# Shaping a minibinder against a halobacterial STAS domain

The target is a STAS domain-containing protein from Halobacteria, possibly a single domain of it: MNDDTHLSLMRVGENMIASLPPHPSDSTIDELQERVLTRLNQTDAERINGVILDVESVQTVDSFFARTIVETAKMVELMGVRPVLVGISPPIAITATELGFDLGNIDTALNTDTALDMLSDDIQ

The starting design is a helical minibinder of 67 residues: MQPSKETFREVFRELIRIALKYRNSGGSEEEVEAAFEEVLDEEGLSPSERSEMLRLALRFIRRRRRR

The two are predicted to dock like this:
């Protein structure tokens, strides 16, 4: 077991919260993407209506991180699940914009409680 | 109602299923890429939809391979 395993996935109601540690390695970010997609593609498990990608703890952003997070949100949306990004700080938002990522079509929230409320407002 | 929305989700879920199988069990990247192309060519996707899905799926399997 090493520090790369500090990413967290938990289910809260009909939603999943995926969280990253402060200094995720490229392999940790890749693992987050793989685990989220694996869970969403399971047909015999409880349905997931929303995925919260919580990066509030992340202290450093490079192009690999920013691109992978945005791509994960887009892939979640393509699978019919609603993504919400939590903890996007101004430096993270600026970096994503400078790299050409489209954050305007992905919901964001200040914290996971707000994100869960947003997803509850869309409860079917 | 256009069936493309429901078909769109099913196509991408199939690409992810193929990609996850490759990442878990290994195999030939060439065969996986051919499987992606076959799935995408048999669906009624626009060229831009096809390109986006293919790009995401390919990047997903190639990133795994480079660790």
């Amino acid at each position: 077991m090493n520090d790369d395993t500090h990413l967290s996935l938990m289910r809260v109601g009909e939603n999943m919260i995926a969280s990253l540690p402060p200094h995720p390695s490229d392999s940790t970010i890749d693992e987050l993407q793989e685990r989220v997609l694996t869970r969403l593609n399971q047909t015999d498990a409880e349905r997931i209506n929303g995925v919260i990608l919580d990066v509030e703890s992340v202290q450093t952003v490079d192009s690999f991180f920013a691109r992978t997070i945005v791509e994960t949100a887009k892939m979640v949306e393509l699978m019919g699940v609603r993504p919400v990004l939590v903890g996007i700080s101004p430096p993270i938002a600026i970096t994503a914009t400078e790299l050409g990522f489209d954050l305007g079509n992905i919901d964001t929230a200040l914290n996971t409680d707000t994100a869960l409320d947003m997803l509850s407002d869309d409860i079917q | 109602m256009q069936p493309s929305k429901e078909t769109f989700r099913e196509v991408f879920r199939e690409l992810i299923r193929i990609a996850l199988k490759y990442r878990n069990s290994g195999g030939s990247e060439e065969e996986v890429e051919a499987a992606f192309e076959e799935v995408l060519d048999e669906e009624g996707l626009s060229p831009s939809e096809r390109s986006e899905m293919l790009r995401l799926a390919l990047r997903f399997i190639r990133r795994r391979r480079r660790r």

The site is mostly helical. It includes an acidic stretch of the target (Asp30, Glu31, Glu34), another carboxylate at Glu71, and a hydrophobic patch formed by Leu37, Met75, Leu78 and Met79. The binder faces it with its first and third helices, and every substitution below is in the binder. All structures and changes in binding come from a computer model, and none is a laboratory measurement.

## The third helix and its neighbours

What do R9V, R59D and R64L do to the starting design? Their predicted effect is positive. On the first helix, Val9 keeps the old arginine's contact with the target's Gly80 and adds Met79. On the third, Leu64 packs against the target's Glu34, where arginine only grazed Asp30. Asp59 ends a close approach to the target's like-charged Arg67, but trades a salt bridge with Glu71 for possible repulsion.

Elsewhere, the binder's Arg66 and Arg67 gain salt bridges to Asp30 and Glu34, respectively. Its Phe8 loosens from Leu78, Arg13 loses a backbone hydrogen bond to Asn41, and Arg23 lets go of Asp30. No single substitution can take the credit, and all three carry forward in the best design so far.

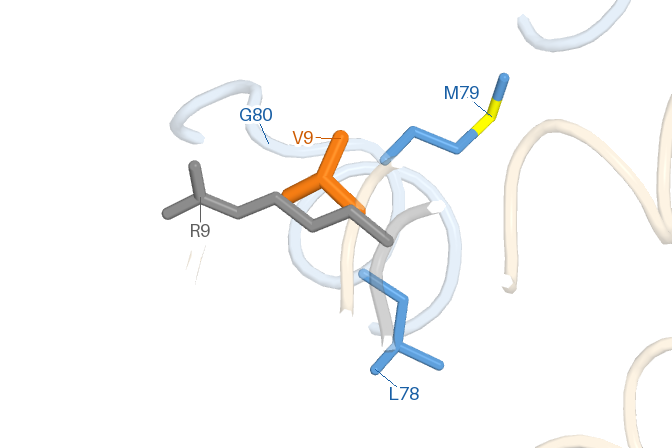
R9V beside the target's Leu78, Met79 and Gly80, with the old side chain gray, the new one orange and target residues blue. Dashes in these pictures mark polar contacts in a single prediction; the text counts only contacts that most of the models share.

How does the best design so far respond to F12L and R63K? By the model, it becomes far less likely to bind, and the mutant has no reliable placement. Phe12 had rested on the target's Met75, Leu78 and Met79, while Arg63 bridged Asp30 and Glu71 and hydrogen-bonded to Thr68. Leucine stays hydrophobic and lysine stays positive, so size and shape may matter at one or both positions.

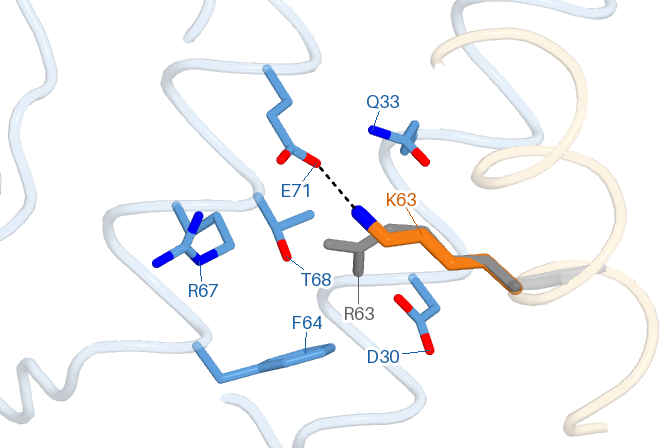
R63K among the target's Asp30, Gln33, Phe64, Arg67, Thr68 and Glu71.

What follows from R23A with F60Y? The predicted effect is strongly negative. Alanine cannot form Arg23's salt bridge to the target's Glu34. Tyr60 keeps the phenylalanine's contact with Leu37 and touches Met75, but leaves Gln33 and Glu34. The lost charge pair, a poorly accommodated hydroxyl, or both could be responsible.

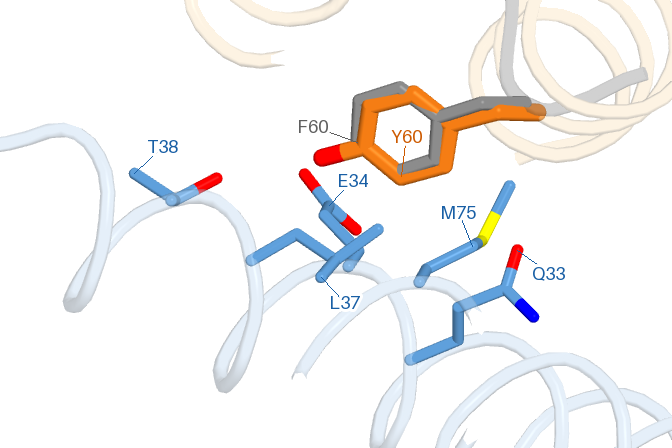
F60Y with the target's Gln33, Glu34, Leu37, Thr38 and Met75.

## Around Asp30 and Glu71

How does a mutant with R13Y, D59L and R63L fare? It is much less likely to bind, according to the model, which cannot place it with confidence. Arg13 had hydrogen-bonded to the target's backbone at Leu40 and Met79, and Arg63 had paired with Asp30 and Glu71. Removing Asp59's charge from beside Glu71 evidently does not make up for replacing both arginines.

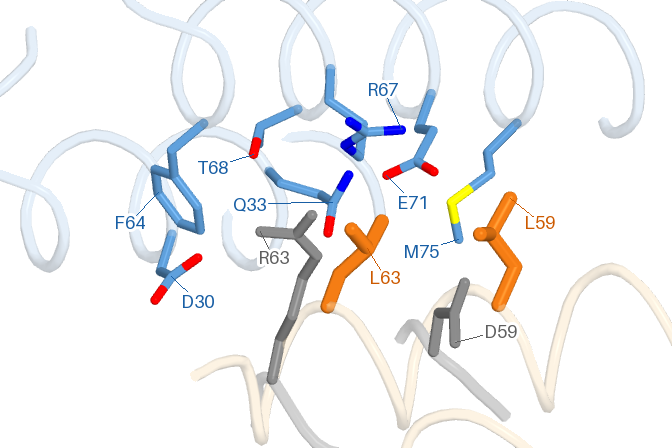
R63L and D59L near the target's Asp30, Thr68 and Glu71.

What about R13Q, R63T and R66H? Here the predicted effect is large and negative. Gln13 still lies against the target's Met79 but lacks the hydrogen bonds to its backbone. Thr63 touches Asp30 and hydrogen-bonds to Gln33, leaving Thr68 and Glu71 behind, and His66 turns a salt bridge with Asp30 into a hydrogen bond. Added packing by the binder's Leu20 and Asp59 appears to be poor compensation for the lost charge pairs.

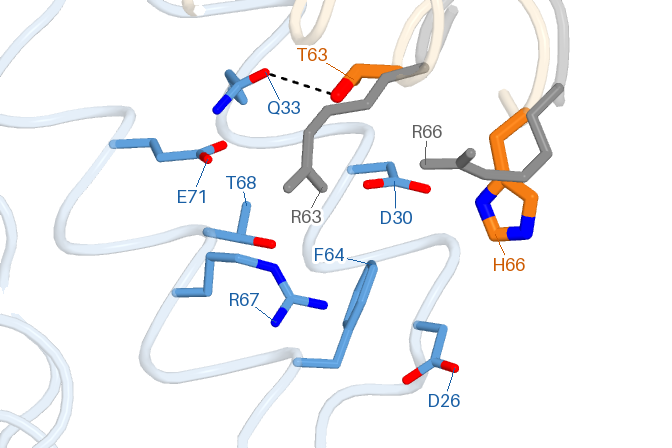
R63T and R66H with target residues including Asp30, Gln33 and Glu71.

What happens with R23H, L56Q and R63H? The model rates binding as far less likely. His23 has no lasting contact with the target. Gln56 touches Leu78 instead of Glu71 and Met75, where leucine sat. His63 hydrogen-bonds to Asp30 and Glu71 and packs on Gln33 and Phe64, but histidine is mostly neutral, so it probably cannot match arginine's attraction to these carboxylates.

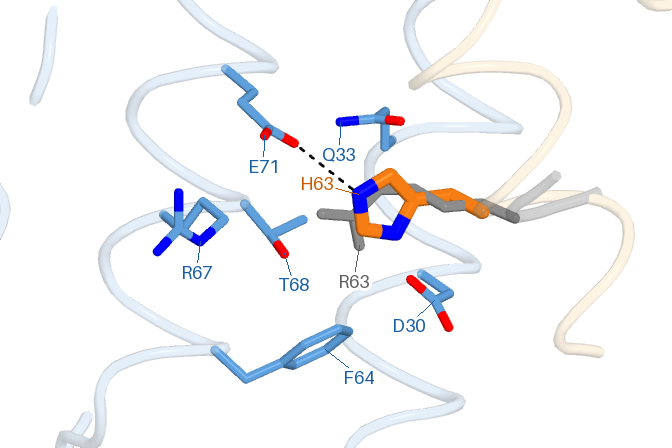
R63H beside the target's Asp30, Gln33, Phe64 and Glu71.

Where do R23V, L56M and R66G lead? They have a strongly negative predicted effect. Val23 and Gly66 give up the salt bridges to the target's Glu34 and Asp30, and the unchanged Arg63 loses Thr68. Met56 keeps Met75 and exchanges Glu71 for Lys74 and Leu78. That looks like reasonable packing, so the missing arginines are plausible causes, as is glycine's tendency to loosen a helix.

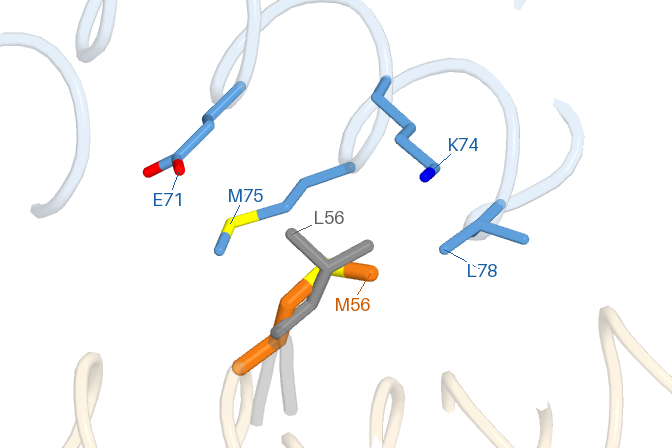
L56M with the target's Glu71, Lys74, Met75 and Leu78.

What is the result of combining R13K, D59K and R63L? Binding becomes much less likely in the model. Lys59 forms a salt bridge with the target's Glu71, but Leu63 merely packs on Gln33, and Lys13 touches Met79 without arginine's hydrogen bonds. The binder's Arg67 also loses its bridge to Glu34. One well-matched charge apparently cannot replace the wider network.

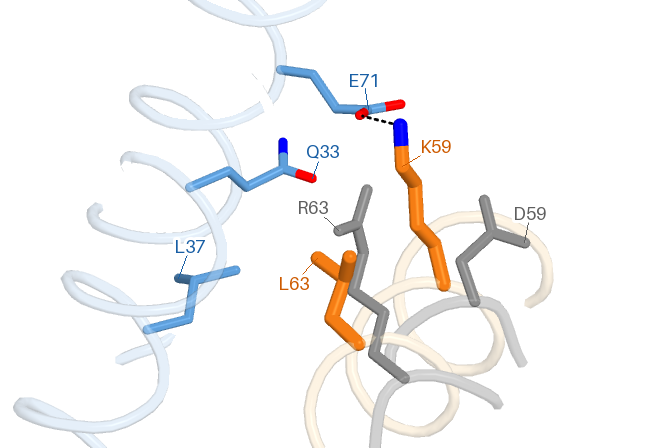
R63L and D59K near the target's Gln33, Leu37 and Glu71, with the old binder laid onto the new pose.

How do L56V, R66Y and R67N affect the design? The predicted effect is sharply negative, with no dependable pose. Leu56 had packed on the target's Glu71 and Met75, and valine is shorter and less suited to a helix. The two terminal arginines had paired with Asp30 and Glu34, which neutral tyrosine and asparagine cannot do in the same way. Any of these losses may contribute.

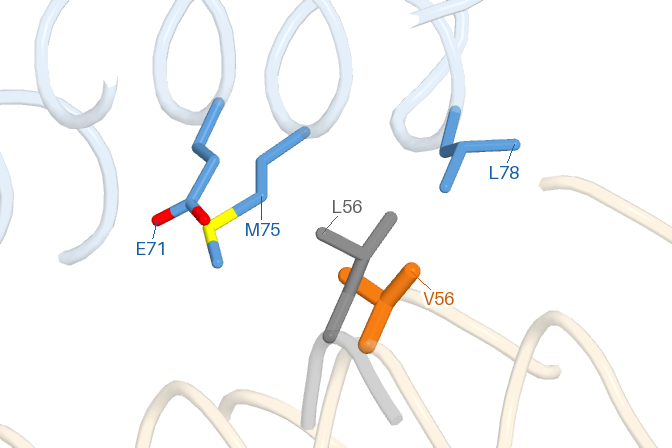
L56V beside the target's Glu71, Met75 and Leu78.

## The hydrophobic patch and its surroundings

What comes of F8L with A34R? By the model, this mutant is more likely to bind. Leu8 only brushes the target's Leu78, as phenylalanine did, and position 34 on the binder's second helix makes no steady contact before or after. The contacts do not explain the gain. Both substitutions carry forward, and this becomes the best design so far.

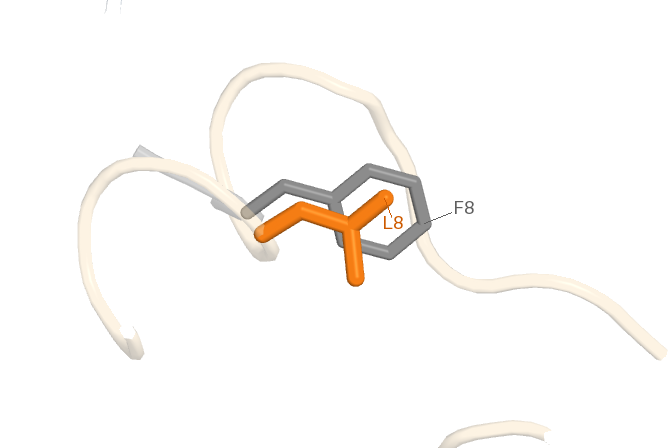
F8L, with no target residue close enough to be drawn.

How does the design take F12L paired with R67K? The predicted effect is heavily negative, and the mutant's position is uncertain. Phe12 had covered the target's Met75, Leu78 and Met79. The binder's Arg67 had packed on Asp30 and Glu31 and formed a salt bridge with Glu34. Both mutants containing F12L lack a trustworthy pose, which suggests that leucine underfills the patch, although it is never tested alone.

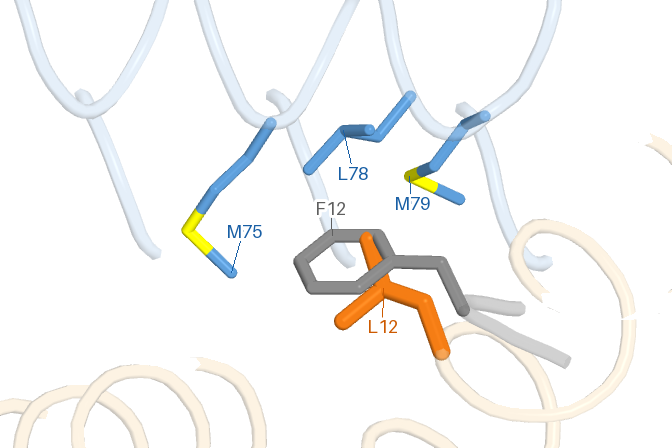
F12L against the target's Met75, Leu78 and Met79.

What do R13I, L20T and R63E bring about? The model finds binding far less likely and offers no reliable arrangement. Isoleucine cannot make Arg13's side-chain hydrogen bonds, and threonine shortens the side chain that packed on the target's Asn41. Arg63, which in the best design so far also hydrogen-bonds to Gln33, gives way to a negative charge. Repulsion from Asp30 and Glu71 would be expected.

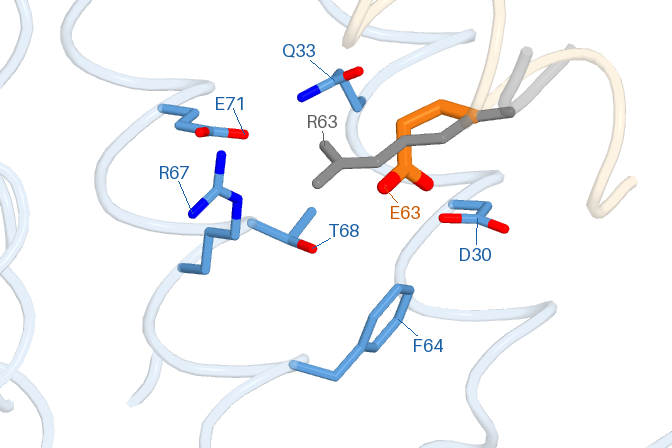
R63E near the target's Asp30, Gln33, Thr68 and Glu71, with the mutant laid onto the earlier design's pose.

## Along the third helix

What is the effect of R63Y and R66N? It is predicted to be strongly negative. Tyr63 packs on the target's Asp30, Gln33 and Phe64 without arginine's salt bridges or hydrogen bonds, and Asn66 loses hold of Asp30. The binder's Glu52 gains contact with Phe101, while Ile16 leaves Leu37. Aromatic packing seems a poor exchange for positive charge around Asp30.

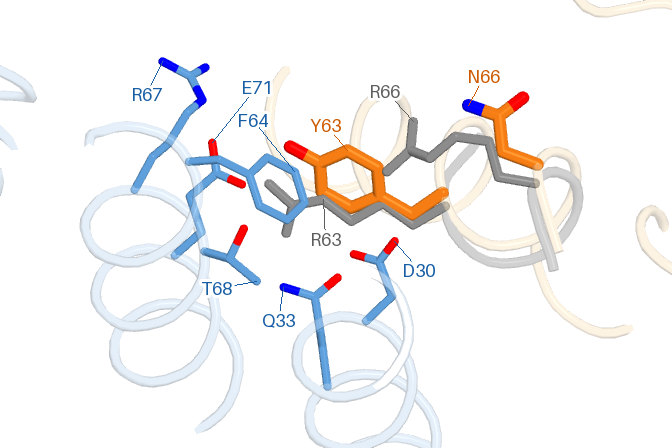
R63Y and R66N with target residues including Asp30, Gln33 and Phe64.

How do L56Q and L64V play out? This mutant is far less likely to bind, by the model. Val64 still packs on the target's Glu34. Gln56 keeps Met75 but moves from Glu71 to Leu78, while the binder's Met53 loses Leu78 and Arg55 loses its salt bridge to Glu71. A polar amide against the hydrophobic patch may unsettle this stretch, though valine could also weaken the helix.

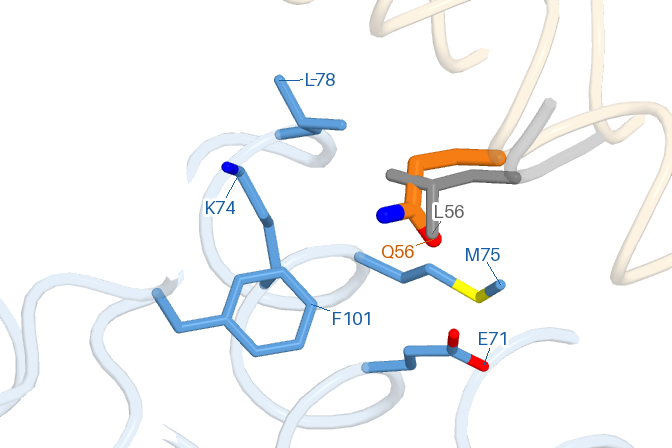
L56Q among the target's Glu71, Lys74, Met75, Leu78 and Phe101.

What changes with R23M and E52R? The predicted effect is negative, though not drastic. Met23 only skims the target's Glu34, with which arginine formed a salt bridge. Glu52 had lightly touched Lys74 and Phe101, and Arg52 makes no steady contact. The lost bridge is the clearest candidate, since every mutant that replaces Arg23 falls behind.

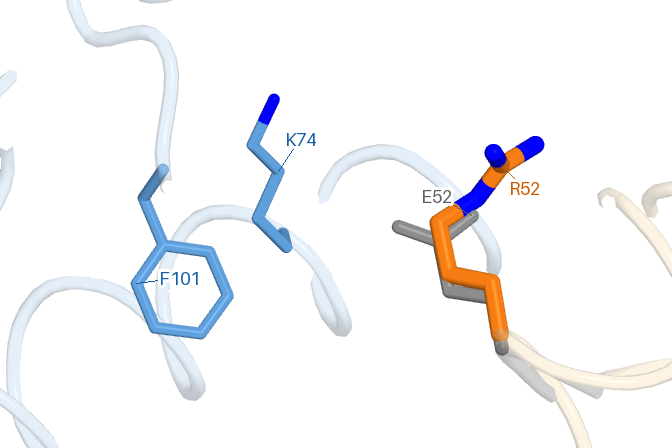
E52R near the target's Lys74 and Phe101.

What happens under F12V, E52Q and R67Y? Binding is much less likely in the model, and the binder shifts on the target. Val12 touches Leu37, Met75 and Leu78 but loses Met79, and Gln52 has no lasting contact. Tyr67 abandons the acidic stretch for the target's Asn105. The binder's Val9 also leaves Gly80, Arg13 loses its hydrogen bond to Met79, and Ile16 trades Asn41 for Met75. Losing both the ring and the terminal charge may let the binder slide.

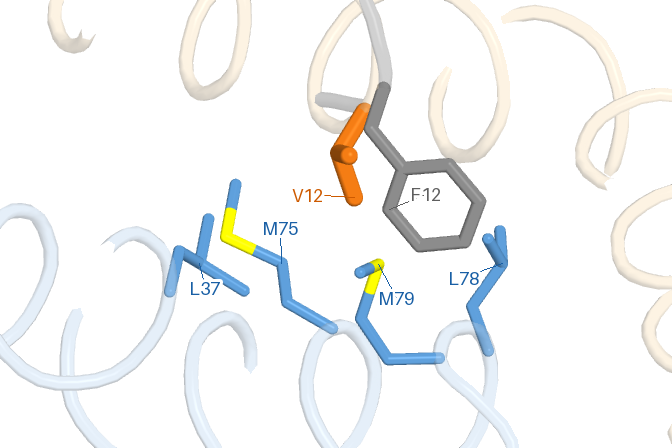
F12V with the target's Leu37, Met75, Leu78 and Met79, with the old binder laid onto the new pose.

## What the target asks of a binder

The best design overall carries F8L, R9V, A34R, R59D and R64L. It has a confidently modelled interface and is predicted to be more likely to bind than the start.

Its sequence is: MQPSKETLVEVFRELIRIALKYRNSGGSEEEVERAFEEVLDEEGLSPSERSEMLRLALDFIRRLRRR

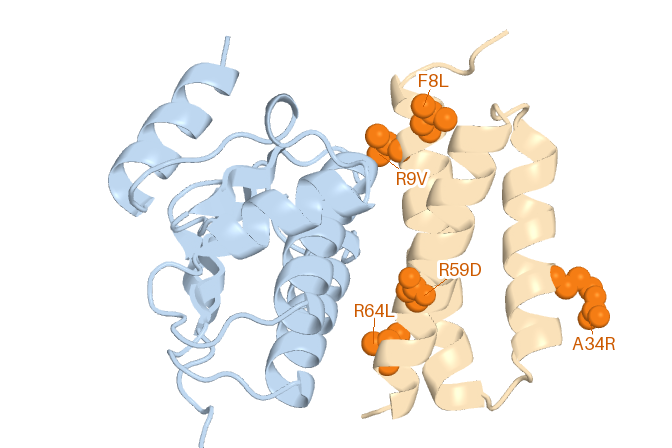
The whole final complex, with the target pale blue, the binder pale orange and side chains that differ from the start as orange spheres.

The predictions favor a hydrophobic core flanked by arginines, although every mutant combines substitutions, so individual roles are inferred. The core is the binder's Phe12 on the target's Met75, Leu78 and Met79, with Leu56 and Phe60 against Met75 and Ile16 against Leu37. Val9 and Leu64 add packing at the margins.

On the acidic side, the model prefers Arg63 spanning the target's Asp30 and Glu71, Arg66 at Asp30, and Arg23 and Arg67 at Glu34. Arg55 pairs with Glu71, and Arg13 reaches the target's backbone at Leu40 and Met79. Positive charge is not needed everywhere, as Asp59 is tolerated beside Glu71.

The predictions argue against smaller side chains at position 12, a polar one at 56, and replacing the arginines at 13, 23, 63, 66 and 67. Position 63 shows the most consistent pattern: every mutant that changes it, even to lysine, is predicted to be far less likely to bind.